# Fitting a minibinder to an EthD domain

The surface we are looking at belongs to an EthD domain-containing protein from the leotiomyceta fungi. It runs from a helix, through a loop, to the edge of a sheet, and it mixes nonpolar side chains with positively charged arginines.

Here is the target: MTATYTNLYPREAEFNGNYYVNTHMALAAELLGPSVLVSWELYRLPDDAPFSYEIAVTWASAEARQRALESDAGQTLARDVVNFSRMPPIVMLRRPLACGGP

And here is our starting minibinder, a helical protein of 83 residues: SSISEAEAKEIAYDIIYPFAFELIRERRGDELSDDDIADLVEEIIEEVLEELGPFIRAYGADKDSIEGKLHLEGFGQKIYDAR

Folding the sequences together gives this model.
Amino acid sequence: MTATYTNLYPREAEFNGNYYVNTHMALAAELLGPSVLVSWELYRLPDDAPFSYEIAVTWASAEARQRALESDAGQTLARDVVNFSRMPPIVMLRRPLACGGP
Amino acid sequence: SSISEAEAKEIAYDIIYPFAFELIRERRGDELSDDDIADLVEEIIEEVLEELGPFIRAYGADKDSIEGKLHLEGFGQKIYDAR
Repeated sequence: MTATYTNLYPREAEFNGNYYVNTHMALAAELLGPSVLVSWELYRLPDDAPFSYEIAVTWASAEARQRALESDAGQTLARDVVNFSRMPPIVMLRRPLACGGP
Repeated sequence: SSISEAEAKEIAYDIIYPFAFELIRERRGDELSDDDIADLVEEIIEEVLEELGPFIRAYGADKDSIEGKLHLEGFGQKIYDAR
């Protein structure tokens, strides 16, 4: 079962979206591969919000994410965060409760 | 509530010092004595505290948190690389 985590970057983090998209996530795809890192979506939040950006990251599973974070690849990616953010993100597992539509 | 300035310094030392020391020793151990490396690491930690001290105090980077630990190590490395 895939697991999606919300990553929130505070406004004070001065998040660099160009680096994130073009460098960090390219490195993540290279180091982890699609069997571990399934997809990601970057969102810009309103200027008056306490967080400036959200990234929804979908992993193959929560267990695959944990193994990746503990690996050399995961440590390299975590240490790269300083190149696009002054602060680590707040990270939360999303637990789906409902969906709807017309 | 935020942690004290002394607690923030202890966290930065515990996390950054061993990482930065070994990083510098690997890269420049043939040029620098261990005392020189220690002095440089102290300077790096002072810069981290100047830039990130308020964040460490406010957000309480738990030194058992893998994400927080790696972020502080990364800042130590970034500051060293810029020198």

Every structure and binding effect here is a computational prediction, with no experimental measurement behind it. We compare each mutant with the parent sequence, the best design up to that point, and every swap is in the binder.

## The target's helix and the loop beside it

We begin with R57V/H71F/F75Y, which ranks far higher than the starting design. The start has no reliable placement on the target, whereas this mutant settles into one. The binder's F71 lies against target V81, V82, R86, M87 and P88, and its Y75 rests on target V82. Binder V57 makes no lasting contact. Phenylalanine plausibly suits this largely nonpolar patch better than the more polar histidine, although we cannot divide the credit among the swaps. All three enter the parent sequence.

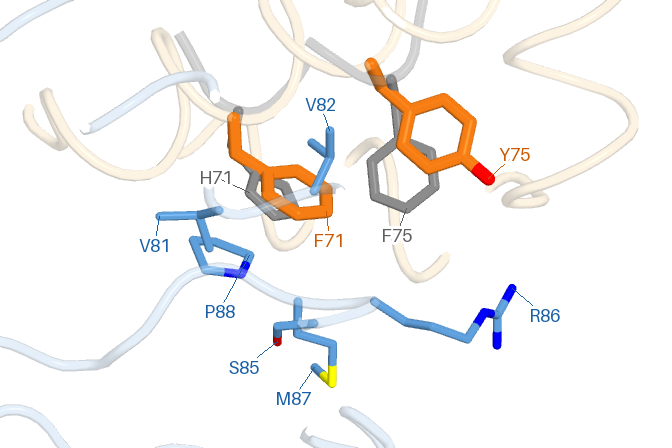
H71F and F75Y beside target V81, V82 and S85 to P88, with old side chains gray, new ones orange and target residues blue. In every panel, a dashed line is a polar contact in that particular model; the description keeps to bonds found in a majority of the models.

Y59D/L70I/Y75L is predicted to impair binding. The binder's Y59 covers target M87 and P88, while aspartate only grazes M87. Isoleucine at 70 keeps target A78 and R79 but loses Q75, and leucine at 75 still meets target V82. Binder E51 also loses its backbone hydrogen bond to target R86, and binder E67 its salt bridge to target R65. The interface seems to loosen broadly, and we keep the parent.

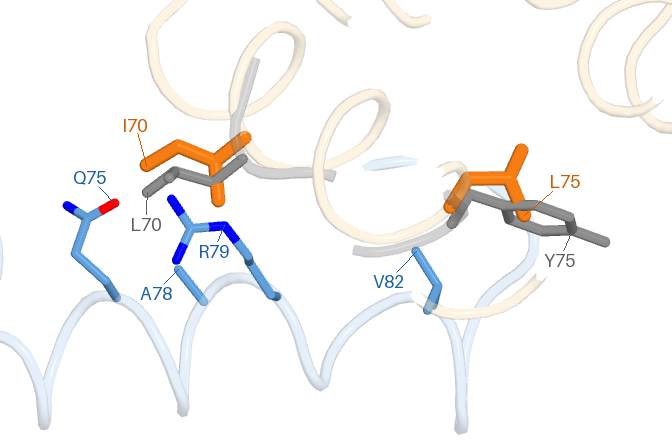
L70I and Y75L with target Q75, A78, R79 and V82.

Next, G60N/E73S/Y75T ranks far lower. In the parent, binder G60 brushes target P88, binder E73 pairs with target R79, and binder Y75 covers target V82. The mutant cannot be placed with confidence. Removing both a charge pair and an aromatic ring may be responsible, but we have no new contacts to inspect.

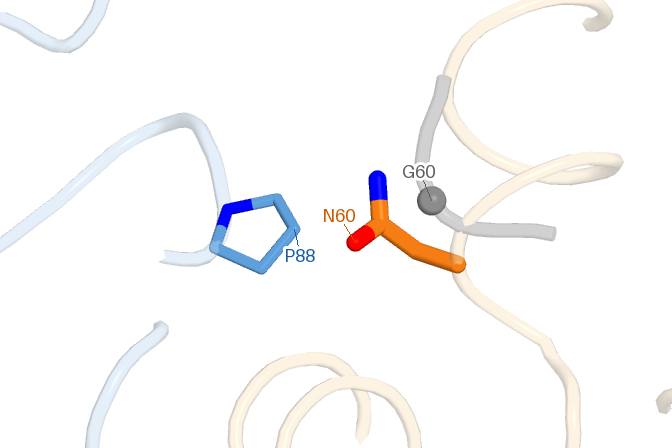
G60N near target P88, with the mutant laid onto the parent's pose.

With F19Y/E67Q, the design ranks lower. Either ring at binder position 19 leans on target R79. The visible change is at 67, where glutamate forms a salt bridge with target R65 and touches V91, while neutral glutamine only skims target L69 and A78. The missing charge is a likely cause.

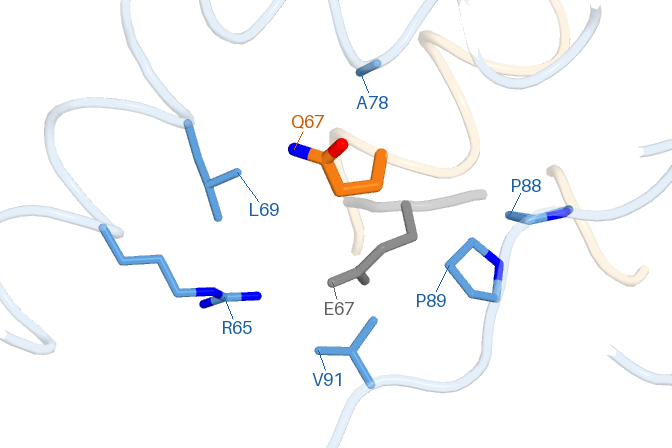
E67Q with target R65, L69, A78, P88, P89 and V91.

F19W/G60F is predicted to impair binding severely. The parent's F19 sits against target R79 and its G60 just reaches target P88, but with larger rings at both positions no dependable binding arrangement emerges. Crowding is one possibility, at either site. The parent stays.

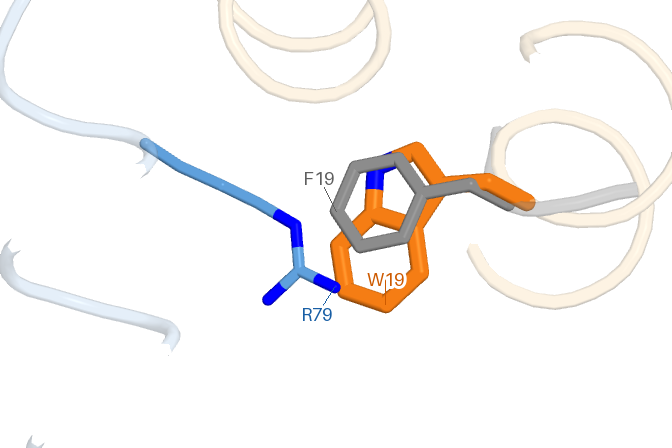
F19W beside target R79.

## Around the target's P88 and the neighbouring strand

Now take F55K/G60I, which ranks far higher. Glycine offers target P88 only a glancing touch, whereas isoleucine sits firmly against the proline ring. At binder position 55, a faint contact with target M87 disappears. Binder L52 gains a backbone hydrogen bond to target R86, although binder Y59 comes off target P88 and binder L70 off target Q75.

A medium-sized nonpolar side chain may fill the space at 60 better than polar asparagine or bulky phenylalanine, though none is tested alone. Both swaps are carried forward.

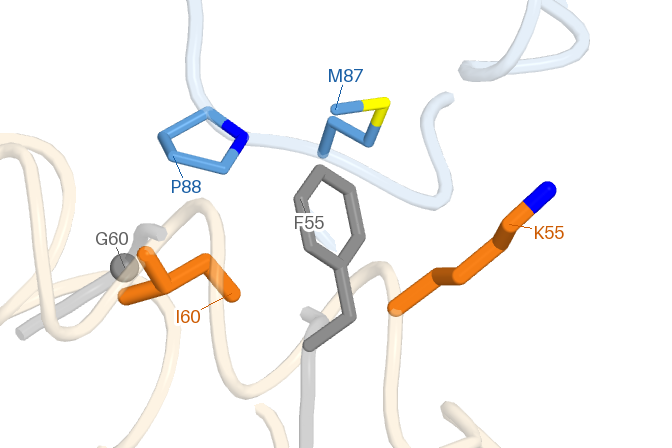
G60I and F55K with target M87 and P88.

K63N/G76A is predicted to improve binding. Binder K63 touches target I90, and asparagine gives that up; neither glycine nor alanine at 76 holds a contact. Meanwhile, binder Y59 returns to target P88 and binder L70 to target Q75. The swapped residues' own contacts do not explain the gain. Alanine favors helices more than glycine does, so it may steady the binder's fourth helix. This mutant becomes the parent sequence.

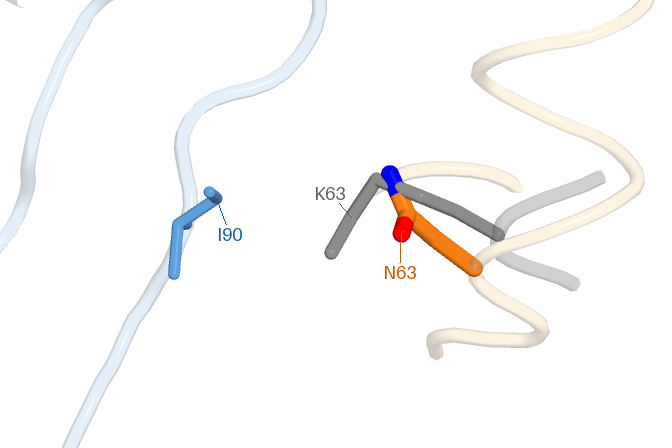
K63N beside target I90.

Y59D/G74E/Y75L ranks far lower than that parent. Aspartate at 59 keeps target M87 but loses P88, and leucine at 75 hardly reaches target V82. Glutamate at 74 presses on target R79 and V82, which glycine only brushes, while binder F19 leaves that arginine. A new hydrogen bond from binder K78 to target N83 does not rescue the mutant. The two tyrosines may provide nonpolar coverage that their replacements cannot match.

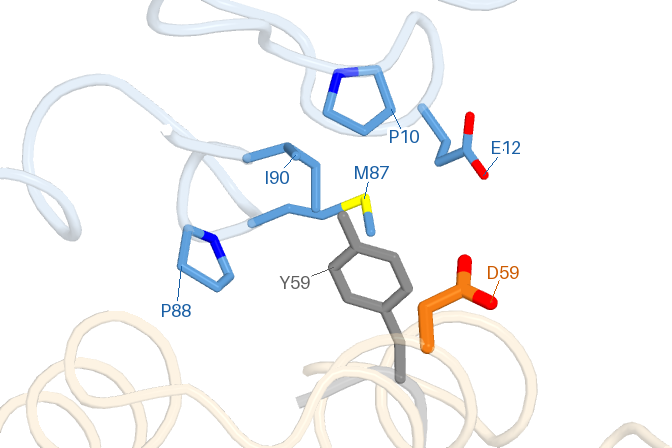
Y59D with target P10, E12, M87, P88 and I90.

## The patch from target V81 to P88, and its surroundings

For L70M/F71M, the prediction is strongly impaired binding. Yet methionine at 70 still meets target Q75, A78 and R79, and methionine at 71 keeps the phenylalanine's partners, target V81, V82 and S85 through P88. Binder K78 even adds a hydrogen bond to target N83. The contacts leave this result unexplained; perhaps flexible methionines fit less snugly, or cost more to hold still.

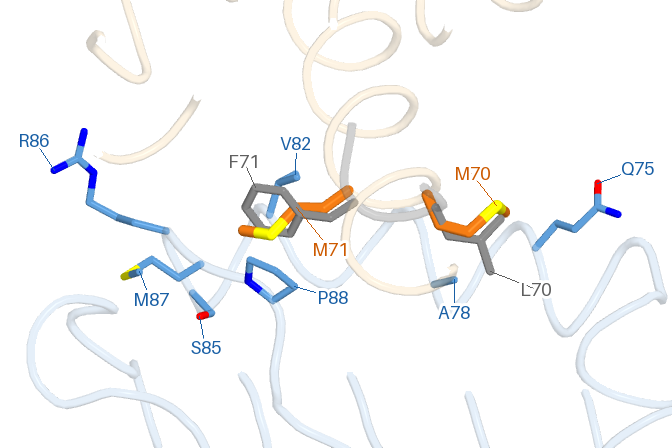
F71M and L70M with target Q75, A78, V82 and S85 to P88.

E10Q/Y80F ranks about level with the parent. Neither binder position has a lasting contact with the target before or after the swap, which is consistent with so little change. We leave these swaps behind.

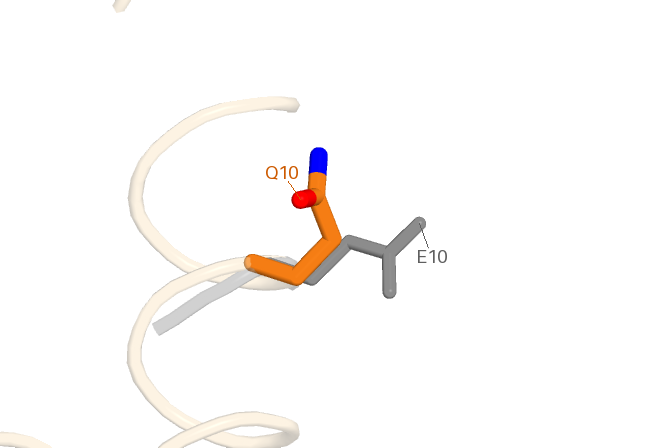
E10Q, with no target residue near enough to draw.

F19L/F71H ranks far lower. Leucine at 19 retains only a trace of the ring's contact with target R79. Histidine at 71 keeps most of the patch, losing target S85 but forming a hydrogen bond to the backbone of target R86. Binder L70 also slips off target Q75 and R79. Burying a polar group means stripping water from it, and the new bond may not repay that cost.

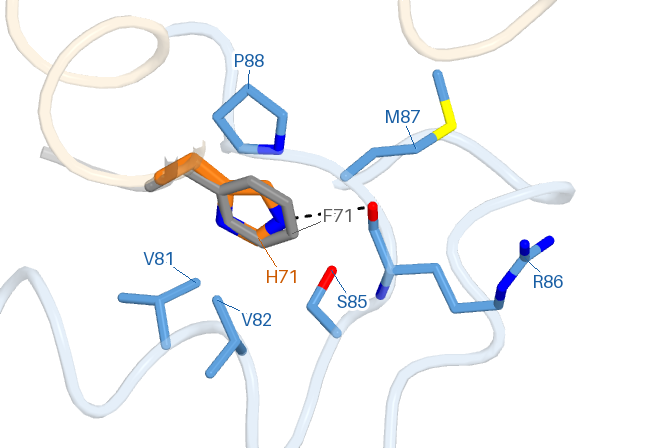
F71H among target V81, V82 and S85 to P88.

## The target's arginines and the surface between them

E67Q/G74E/Y75L is predicted to impair binding. Glutamine at 67 loses the salt bridge to target R65 and loosens on P89 and V91, while leucine at 75 only grazes target V82. Binder E74 gains a salt bridge to target R79, but binder F19 again leaves that arginine. Binder Y59 adds contact with target P10 and a hydrogen bond to the backbone of target P88. Apparently, a new charge pair need not make up for losses elsewhere.

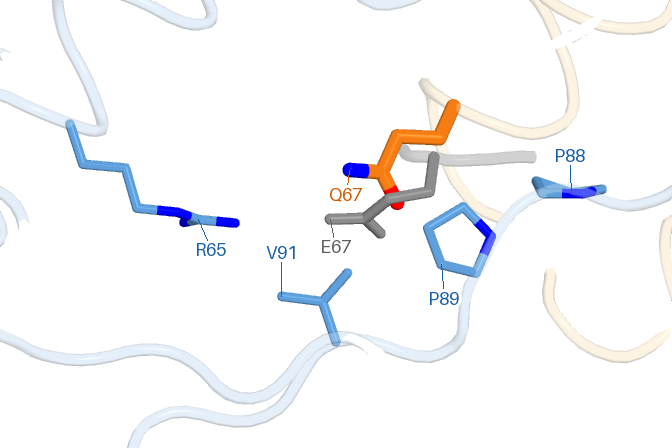
E67Q with target R65, P88, P89 and V91.

With F71L/E73Q/K78Q, we get a design that ranks far lower. Leucine at 71 misses target S85 and R86, which phenylalanine reaches. At 73, the salt bridge to target R79 becomes a hydrogen bond, and at 78, contact with target V82 gives way to a hydrogen bond with N83. Binder L70 loses target Q75 as well. Reduced coverage and the lost charge pair could both contribute.

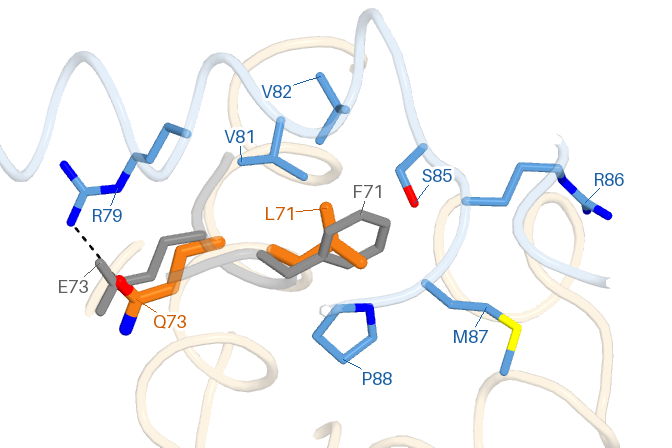
F71L and E73Q with target R79, V81, V82 and S85 to P88.

L52E/F71L is predicted to impair binding greatly. Binder E52 makes a salt bridge with target R86 in place of leucine's backbone hydrogen bond. But binder E51 loses its own backbone bond to that arginine, binder I56 leaves target R86 and M87, and binder L71 again misses target S85 and R86. The close fit around this loop seems to be worth more than the added charge pair.

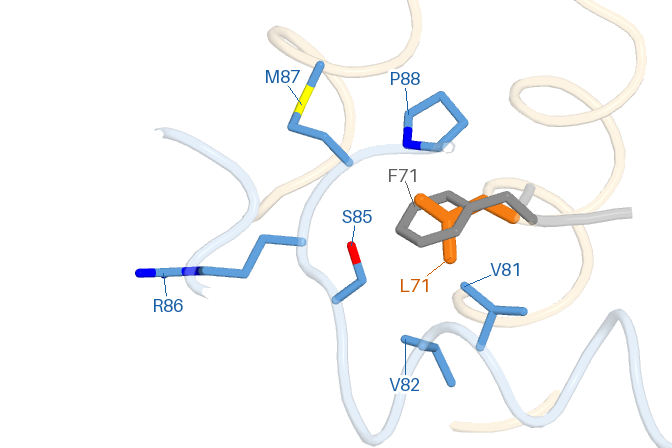
F71L against target V81, V82 and S85 to P88.

## Where the binder's fourth helix meets the target

F71I/G74S/Y75M ranks far lower. Isoleucine at 71 loses target S85, serine at 74 settles on target V82, and methionine at 75 scarcely touches that valine. Binder Y59 gains target P10 and a hydrogen bond to the P88 backbone. However, binder F19, I60 and E67 lose their respective links to target R79, P88 and R65. Such scattered losses suggest that the binder sits differently without its rings at 71 and 75.

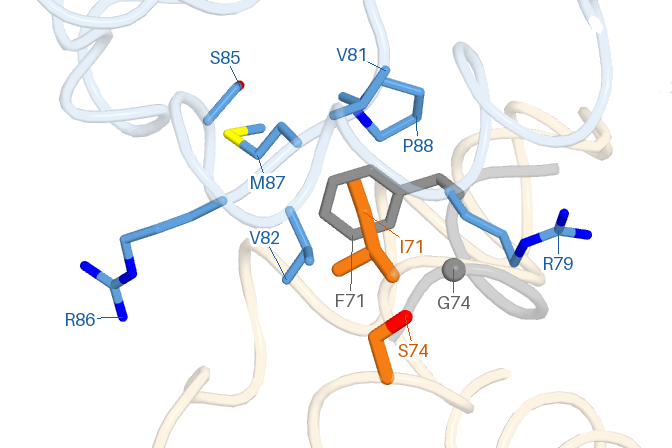
F71I and G74S with target R79, V81, V82 and S85 to P88.

I56V/L70V/F71W is predicted to impair binding sharply. The shorter valines give up target R86 at position 56 and target Q75 at position 70. Tryptophan covers most of the phenylalanine's patch and hydrogen bonds to the backbone of target S85, and binder Y59 makes the same gains as in the previous mutant. Yet binder E51 and L52 lose their backbone bonds to target R86, and binder E67 leaves target P89. A larger ring among smaller neighbours may distort the fit.

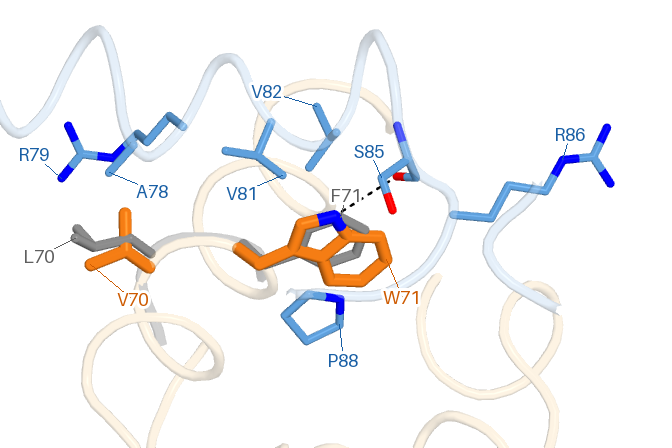
F71W and L70V with target A78, R79, V81, V82, S85, R86 and P88.

Consider I60V/F71L, which ranks far lower. Valine at 60 still rests on target P88, while leucine at 71 loses target V81 and S85. Binder E67 parts from target R65, and binder L70 from target Q75 and R79. Every mutant carrying F71L fares much worse than its parent, which points toward the missing ring without isolating it.

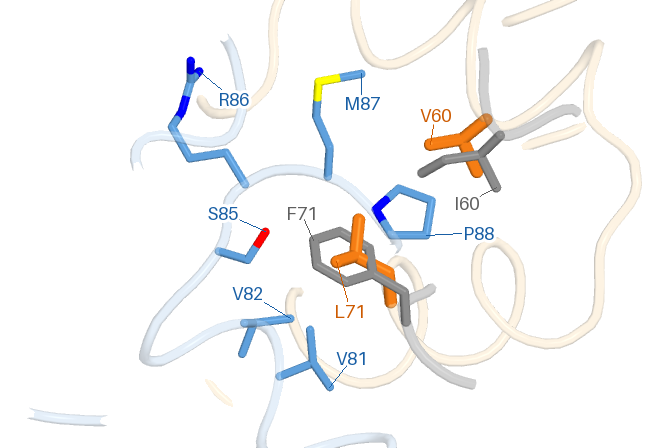
F71L and I60V with target V81, V82 and S85 to P88.

F71E/G74N ranks far lower. The parent's F71 spans the patch from target V81 to P88, and its G74 lightly touches target R79 and V82; the mutant has no trustworthy placement at all. Putting a charge on that largely nonpolar patch is probably costly, although the asparagine may contribute.

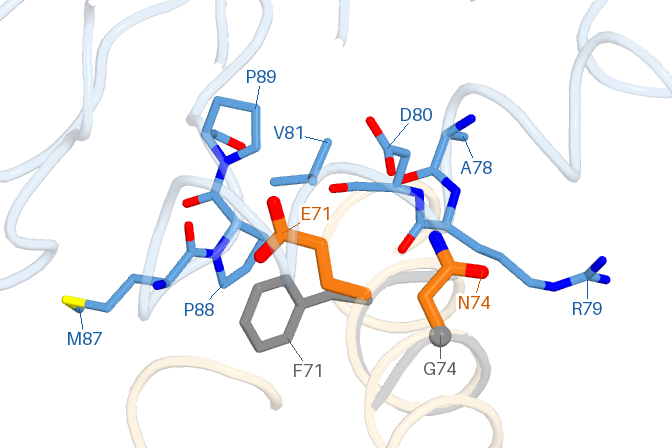
F71E and G74N laid onto the parent's pose, with target A78 to V81 and M87 to P89.

## The interface as a whole

The best design overall is the parent sequence established by K63N/G76A. It carries F55K/R57V/G60I/K63N/H71F/F75Y/G76A, ranks far higher than the start, and has a confidently predicted interface.

Its sequence is: SSISEAEAKEIAYDIIYPFAFELIRERRGDELSDDDIADLVEEIIEEVLEELGPKIVAYIADNDSIEGKLFLEGYAQKIYDAR

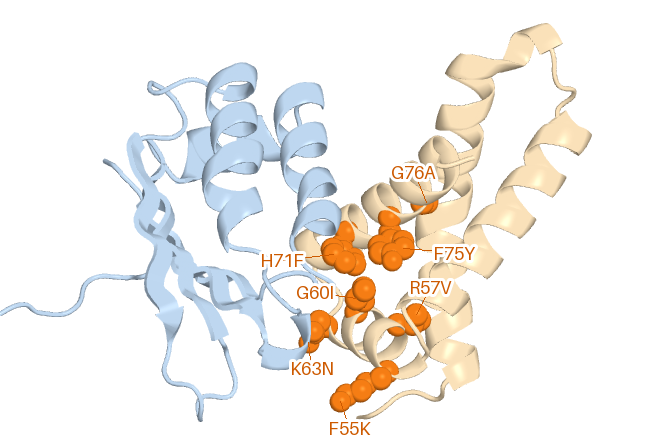
The whole final complex, with the target pale blue, the binder pale orange and side chains that differ from the start as orange spheres.

So what does this target want? The predictions favor a nonpolar centre built around phenylalanine at binder position 71, lying across target V81, V82 and the adjoining loop. Beside it, they favor leucine at 70 and tyrosine at 75 against the target's helix, with binder I56, Y59 and I60 covering target R86 through P88. At the edges, they favor glutamates at 67 and 73, paired with target R65 and R79, and phenylalanine at 19 against target R79. The backbone of binder E51 and L52 should remain within hydrogen-bonding reach of target R86.

The predictions argue against polar, charged, aliphatic or larger replacements at binder position 71, against aspartate at 59 or a bulky ring at 60, and against neutralizing the paired glutamates. Every mutant that replaces binder G74 also ranks lower. Because the swaps come in groups, each of these preferences is an inference. Together, they favor preserving the close nonpolar fit over adding a hydrogen bond or salt bridge at its expense.